Designing a nanobody against a predicted N-acetyltransferase

The surface this nanobody covers on its target, a predicted N-acetyltransferase, is mostly helical, with a short stretch of loop, and mixes nonpolar side chains with polar and charged ones. All structures and binding outcomes here are computed, and none has been checked by experiment.

Target sequence: MTNTFNIVEVRNSTDLEDTLKLFLKYVEYAGSLGINLAFQDISKELESMPGKYSPPTGELLLARDSTTGKPLACVGLRPLEGSYCEMKRLYVCEEARGLGLGTAMVKKIMEAGKSLGYKQIRLDTVPIMNDAVELYKKCGFETISAYYDTPLENTIFLGCQL

Starting nanobody: DVQLVESGGGSVQAGGSLRLSCAASGKLRITYVIGWFRQAPGKEREGVAAGLPRFDLLYYADSVKGRFTVSLDNAENTVYLQMNSLKPEDTALYYCAARDIGYGFLQGFKGFAYWGQGTQVTVSS

Predicted starting complex, target first:
């Protein structure tokens, strides 16, 4: 069976540049919905990439089309306090939807979190930005209490034991 | 955080070219959305081009598309507006502006926080 996409750990400048462009698409999508990501220090995050997503405490994943090499999706993992980590910036290009790529990215970043020794992976999501809550729940995430203050109304916090 | 100074304006015949410069005195972060604006006498200021020059993610007003190009010189911390095939209706005071990316970079021409003083472009028939 041939995979339609390959997921790689971001370790070189070409992969980092392509991942940064996907992060920019994530920011543009949020902006089109009226969401200002300044409260998350998005400018500093983008300027310092791979930043907190760097080994040995973080991870940054990029998916490429197996045939063309085109960047299709990204996701990051960064440390929280204690033995917890956070999944951030899951983005799947529109042309790549329907290929199971979102699920594959979430499962791969969870595997990375476990391999790095984290005991719980967390995320937050706003339903208007994406409808991935059912995907996260199928991957083993459950609703949890807020783990930080956010100005975004209706934010859902999810966590999963690793 | 950043101060912007435009230069390169002047007078030119229709069909000619000019290159405007926008020099920054502070750090031009890769997350600054850079815009060029213009204001003709008696008209409201309008957006000409905006986006992220470092990534070649740029948007141009229909009236200048194909004729104007934005570029960046990281070594000199300078953004350029190359204006080709100039027309009399391009006559205006041209401004460079910047804002943070927080709302994305294709959200129109609103929210710009840092402005230059402008440089005059005059295109004669």
């Amino acid at each position: 069976m041939t995979n339609t996409f390959n997921i790689v750990e971001v370790r070189n400048s070409t992969d980092l540049e392509d991942t940064l462009k996907l992060f920019l698409k994530y920011v543009e999508y949020a902006g089109s919905l009226g969401i200002n990501l300044a409260f998350q220090d998005i400018s500093k995050e983008l300027e310092s990439m791979p930043g907190k997503y760097s080994p040995p405490t973080g991870e940054l994943l990029l998916a490429r089309d197996s045939t063309t090499g085109k960047p299709l999706a990204c996701v990051g993992l960064r440390p929280l306090e204690g033995s917890y980590c956070e999944m951030k910036r899951l983005y799947v290009c529109e042309e790549a939807r329907g290929l199971g790529l979102g699920t594959a990215m979430v499962k791969k970043i969870m595997e990375a979190g476990k391999s790095l020794g984290y005991k719980q992976i967390r995320l937050d999501t706003v339903p208007i930005m994406n409808d991935a809550v059912e995907l996260y729940k199928k991957c083993g995430f459950e609703t949890i209490s807020a783990y930080y203050d956010t100005p975004l109304e209706n934010t859902i916090f999810l966590g999963c034991q690793l | 955080d950043v101060q912007l100074v435009e230069s390169g304006g002047g007078s030119v015949q229709a069909g000619g070219s000019l290159r405007l410069s926008c020099a920054a005195s502070g750090k031009l972060r890769i997350t600054y959305v850079i815009g060029w604006f213009r204001q003709a006498p008696g008209k409201e200021r309008e957006g000409v081009a905006a986006g992220l020059p470092r990534f070649d993610l740029l948007y141009y007003a229909d009236s200048v598309k194909g004729r104007f190009t934005v570029s960046l010189d990281n070594a000199e911390n300078t953004v350029y507006l190359q204006m080709n095939s100039l027309k009399p209706e391009d006559t205006a005071l041209y401004y460079c502006a910047a804002r943070d990316i927080g709302y994305g970079f294709l959200q129109g021409f609103k929210g710009f926080a840092y402005w230059g003083q402008g440089t005059q472009v005059t295109v004669s028939s």

Residues are numbered sequentially along each chain, not by an antibody scheme. Substitutions are always in the nanobody, whose binding loops are CDR1, CDR2 and CDR3. Each mutant is compared with the parent sequence, meaning the best design so far.

1. F55 in CDR2 rests against target L20, K21 and L24. What does F55L do? Prediction: Affinity is predicted to be far lower, and the parent sequence stays. The mutant cannot be placed reliably on the target. Leucine is also nonpolar, so this patch probably needs the size or flat face of the ring.

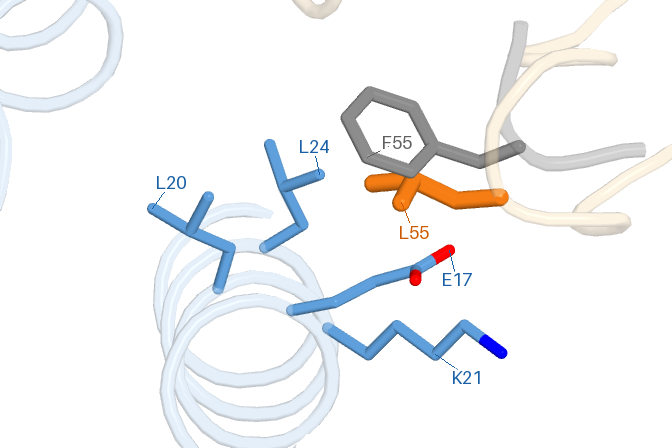
F55L beside target E17, L20, K21 and L24, with the old side chain gray, the new one orange and target residues blue. Each close-up shows one of several predicted models, with close polar atoms joined by dashes; the text follows the consensus of the predictions, so the two can differ.

2. L57, also in CDR2, touches target L24. How does L57V fare? Prediction: The mutant is a poorer predicted binder and is dropped. V57 makes no lasting contact, probably because valine is too short to reach L24.

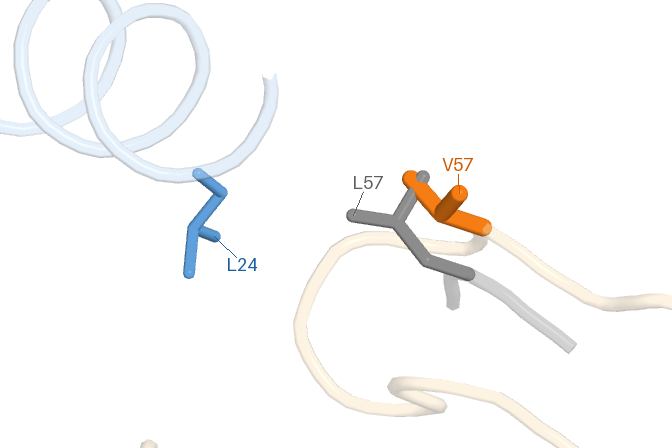
L57V with target L24.

3. Y103 in CDR3 lies against N36 in the target's loop. What follows from Y103T? Prediction: The substitution is predicted to be tolerated, without gain, and is not kept. T103 only grazes target N36 and A38, while the backbone of nanobody G102 gains a hydrogen bond to target S43, which may offset the lost ring.

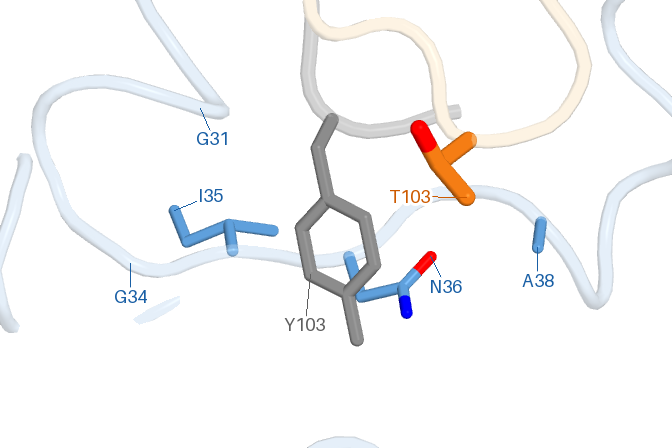
Y103T with target G31, G34, I35, N36 and A38.

4. I101 in CDR3 meets target V27 and L46. What happens with its isomer, in I101L? Prediction: Predicted affinity is about the same, so isoleucine stays. L101 brushes target L24, S43 and L46, and nanobody I30 loses contact with target E47. Close packing at 101 appears to matter little.

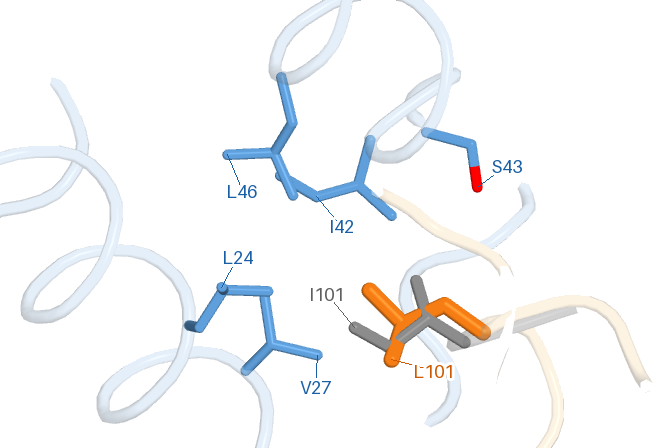
I101L with target L24, V27, I42, S43 and L46.

5. Y103F removes the hydroxyl from the ring that touches target N36. What is the effect? Prediction: The predicted effect is neutral, and the parent sequence is unchanged. F103 lies along target G34, I35 and N36. Since threonine also serves, neither the ring nor the tyrosine hydroxyl seems essential.

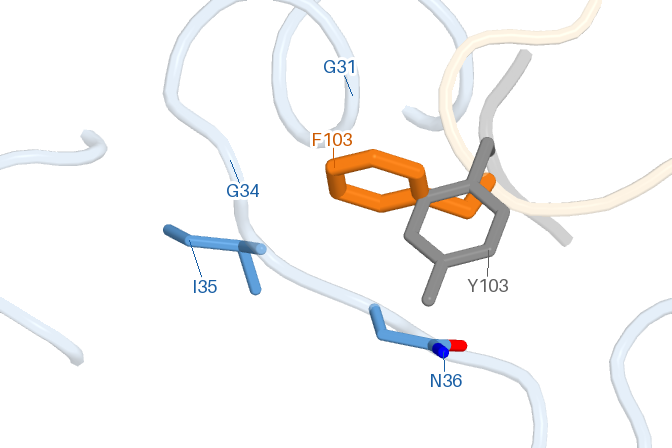
Y103F with target G31, G34, I35 and N36.

6. K27 in CDR1 has no persistent contact with the target. What does K27R change? Prediction: The mutant is an equivalent predicted binder and is not carried forward. R27 forms a salt bridge with target E47, but nanobody R29 loses its own. One arginine apparently just takes over from the other.

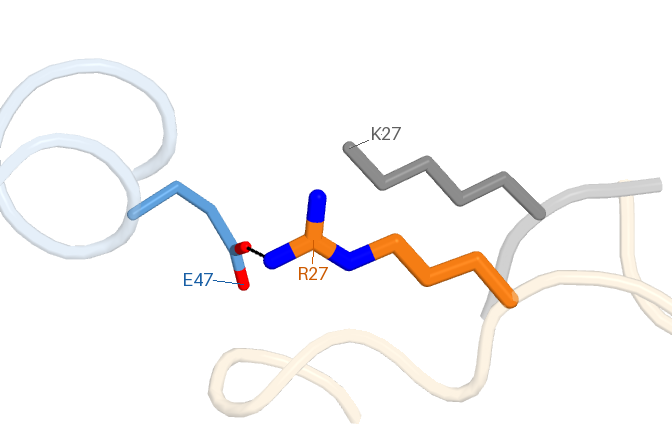
K27R with target E47.

7. T31 in CDR1 touches target S43 and E47 and hydrogen-bonds to E47, while D100 in CDR3 grazes S43. How do T31P and D100A fare together? Prediction: The pair is predicted to be severely damaging and is discarded. No dependable binding arrangement emerges. Proline removes a hydroxyl and constrains the backbone, and alanine removes a carboxylate that may help shape CDR3. Either or both could be responsible.

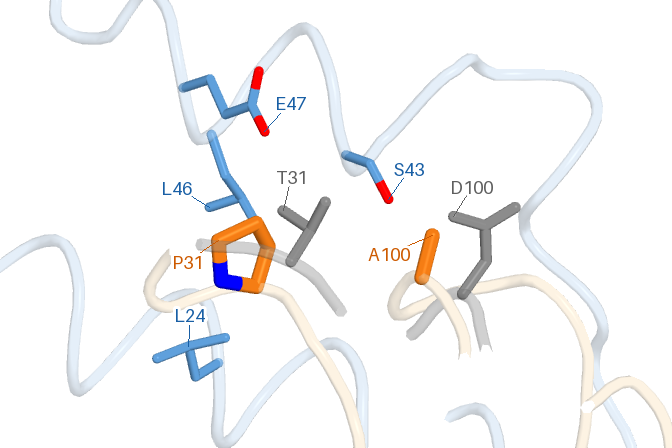
T31P and D100A with target L24, S43, L46 and E47.

8. In CDR3, I101 meets target V27 and L46, and G102 has no regular partner. What comes of I101V with G102S? Prediction: The predicted effect is positive, and this mutant becomes the parent sequence. V101 lightly touches target L24, V27, S43 and L46. S102 hydrogen-bonds to target N36, makes a backbone-to-backbone hydrogen bond with L37 and rests against A38. Nanobody Q107 also gains contact with target S32. A small polar residue plausibly suits the loop's exposed polar groups, but neither substitution is tested alone, so the credit cannot be divided.

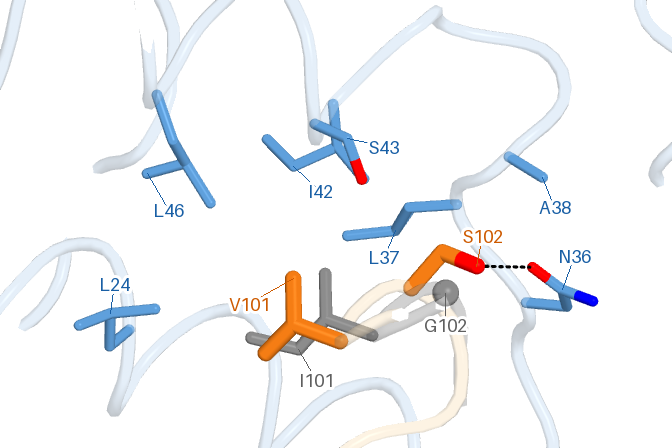
I101V and G102S with target L24, N36, L37, A38, I42, S43 and L46.

9. Q107 in CDR3 now hydrogen-bonds to target E28 and lies against E28, G31 and S32. What does Q107V do? Prediction: The mutant is a much poorer predicted binder, so glutamine stays. V107 is out of contact, the bond from nanobody S102 to target N36 disappears, and nanobody F105 leaves target L24. Valine lacks glutamine's reach and its amide, and losing these may unsettle the rest of CDR3.

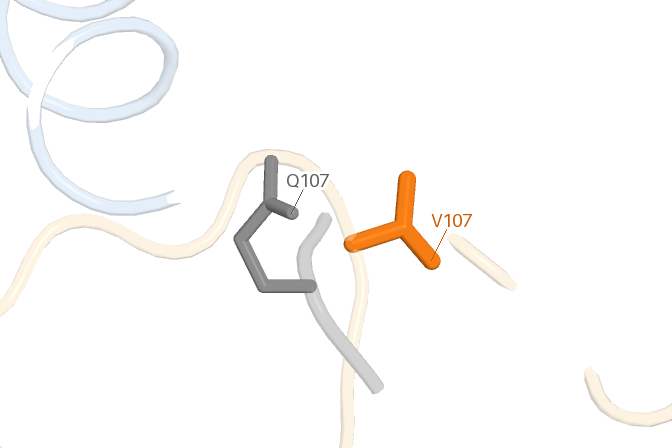
Q107V, with the old binder laid onto the new pose and no target residue near enough to draw.

10. F112 in CDR3 does not consistently touch the target. What is the result of adding a hydroxyl, in F112Y? Prediction: Predicted affinity is higher, and Y112 joins the parent sequence. Tyrosine makes no consistent contact either, so the contacts do not explain the gain. An effect on the shape of CDR3 is one possibility.

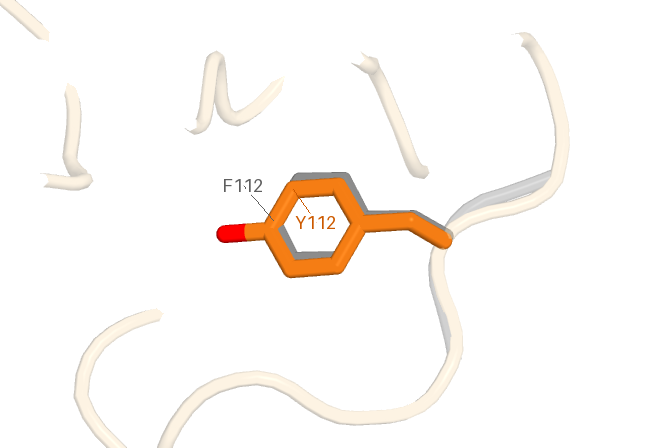
F112Y, with no target residue near enough to draw.

11. In the current parent sequence, L57 touches target K21 and L24. How does L57V fare in this setting? Prediction: The predicted effect is strongly negative, and leucine is retained. V57 again falls out of contact. Nanobody V101 gains target L24 and nanobody F105 trades L24 for S32, but the backbone hydrogen bonds from nanobody F55 to target K21 and from nanobody S102 to target L37 are lost. Both tests suggest that this position needs leucine's reach.

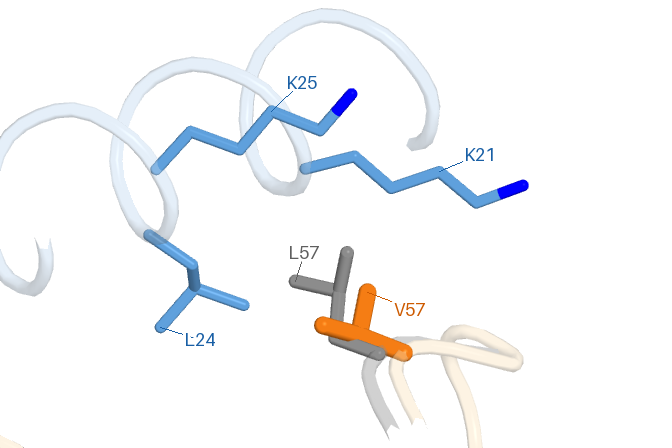
L57V with target K21, L24 and K25.

12. G104 in CDR3 skims target V27, E28 and G31. What happens with G104H? Prediction: Predicted affinity is much lower, and the mutant is set aside. H104 only brushes E28. Nanobody S102 loses its backbone bond to target L37, while nanobody Y103 and F105 come away from target N36 and L24, respectively. There may be no room for a ring so near the helix, or the loop may need a backbone shape that favors glycine.

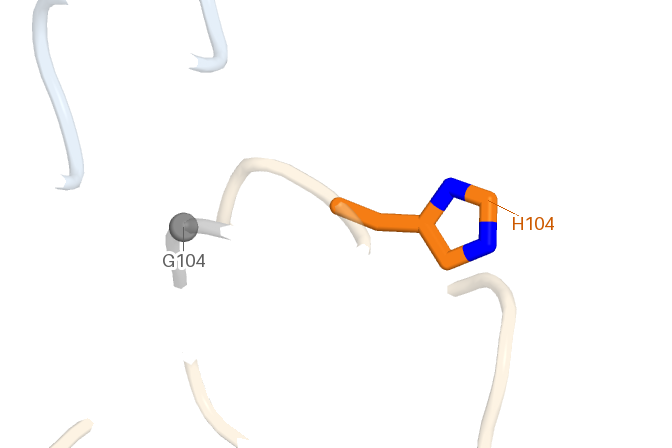
G104H, with the old binder laid onto the new pose and no target residue near enough to draw.

13. R29 in CDR1 lies against target E47 and forms a salt bridge with it. What is the effect of R29H? Prediction: The substitution is predicted to be damaging and is not adopted. H29 has no stable partner, and nanobody T31 loses a contact with target L46. Histidine is shorter and mostly uncharged at neutral pH, which likely makes it a poor match for the glutamate.

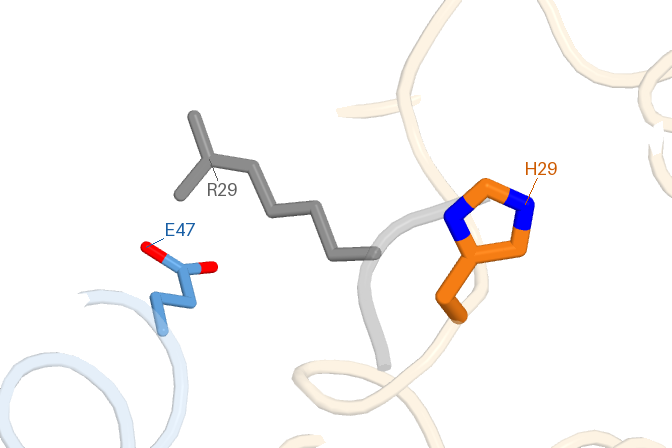
R29H with target E47.

14. L52 in CDR2 sits against target L24. What does L52W bring? Prediction: The mutant is a better predicted binder and becomes the parent sequence. W52 still touches L24. Nanobody V101 settles against target S43 and L46, and nanobody Y103 against target A38. Meanwhile nanobody S102 gives up its backbone bond to target L37, and nanobody F105 loses both target L24 and a backbone bond to E28. The broad indole ring may cover L24 more fully, though the shifts in CDR3 could also contribute.

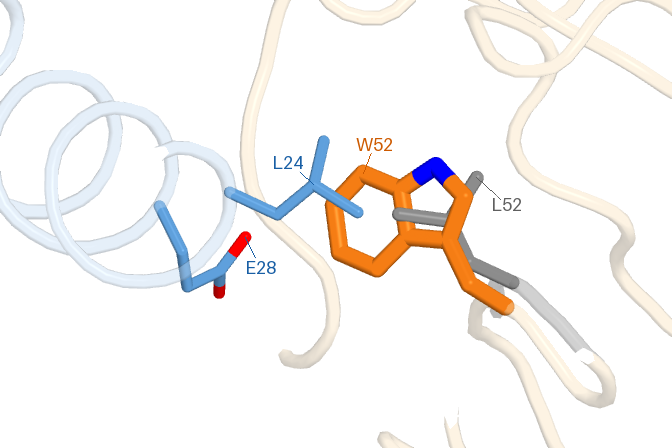
L52W with target L24 and E28.

15. G104 now just grazes target G31. How does G104W fare? Prediction: The substitution is predicted to be highly damaging, so glycine remains. W104 finds no lasting contact, and nanobody Y103 loses target A38. As with histidine, crowding or a disturbed backbone is the likely cause. Small replacements are untested.

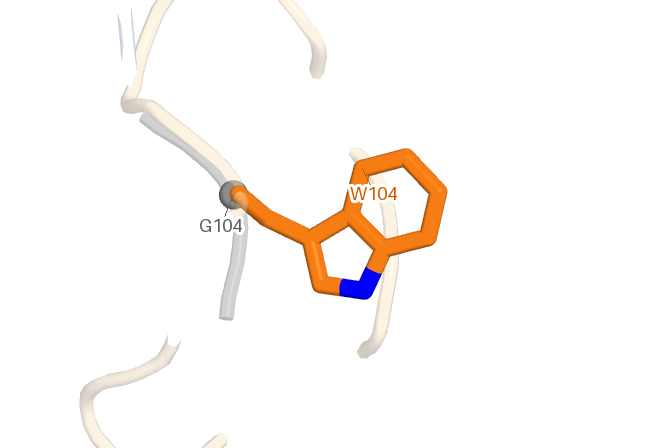
G104W, with no target residue near enough to draw.

16. W52 rests against target L24. What follows from W52M? Prediction: Predicted affinity is lower, and tryptophan is kept. M52 still touches L24, and nanobody S102 regains hydrogen bonds to target N36 and L37. Nanobody V101 trades target S43 for L24, while nanobody I30 and L57 lose target L20 and K25, respectively. Tryptophan outdoes both leucine and methionine, which suggests that a broad, rigid surface fits best here.

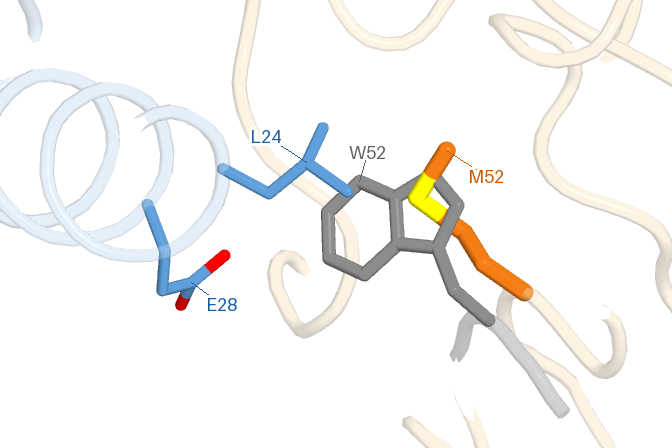
W52M with target L24 and E28.

The best design overall is mutant 14, which carries L52W, I101V, G102S and F112Y. It is a far better predicted binder than the starting nanobody, and its interface is modelled with confidence.

Final nanobody: DVQLVESGGGSVQAGGSLRLSCAASGKLRITYVIGWFRQAPGKEREGVAAGWPRFDLLYYADSVKGRFTVSLDNAENTVYLQMNSLKPEDTALYYCAARDVSYGFLQGFKGYAYWGQGTQVTVSS

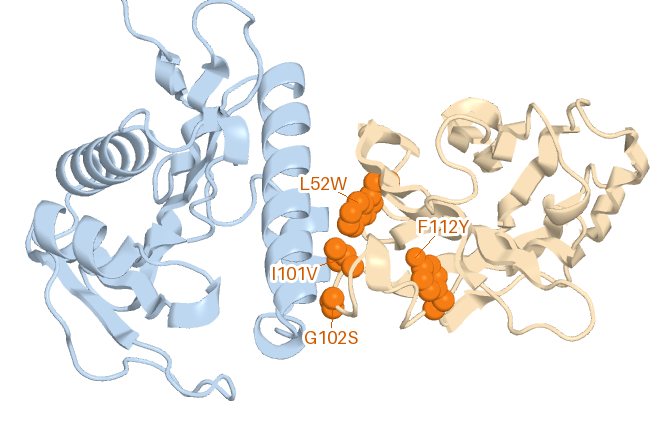
The whole final complex, with the target pale blue, the nanobody pale orange and the side chains that differ from the start as orange spheres.

What does this target want from a binder? The predictions favor large nonpolar side chains in CDR2 around target L24: tryptophan at 52, phenylalanine at 55 and leucine at 57. At the edge of that patch, nanobody R54 pairs with target E17, though it is never varied. Target E47 is best met by a long, positively charged residue such as nanobody R29, with nanobody T31 supplying a hydrogen bond.

In CDR3, the predictions favor valine at 101 together with serine at 102. In the final design, these touch target S43, L46 and A38, and nanobody D100 and S102 both hydrogen-bond to S43. Glycine is preferred at 104, glutamine over valine at 107, and tyrosine at 112 despite its lack of direct contact. Position 103 is permissive, at least in the starting design.

The changes to avoid, by these predictions, are smaller side chains at 52, 55 or 57, histidine at 29, bulky rings at 104, valine at 107, and T31P combined with D100A.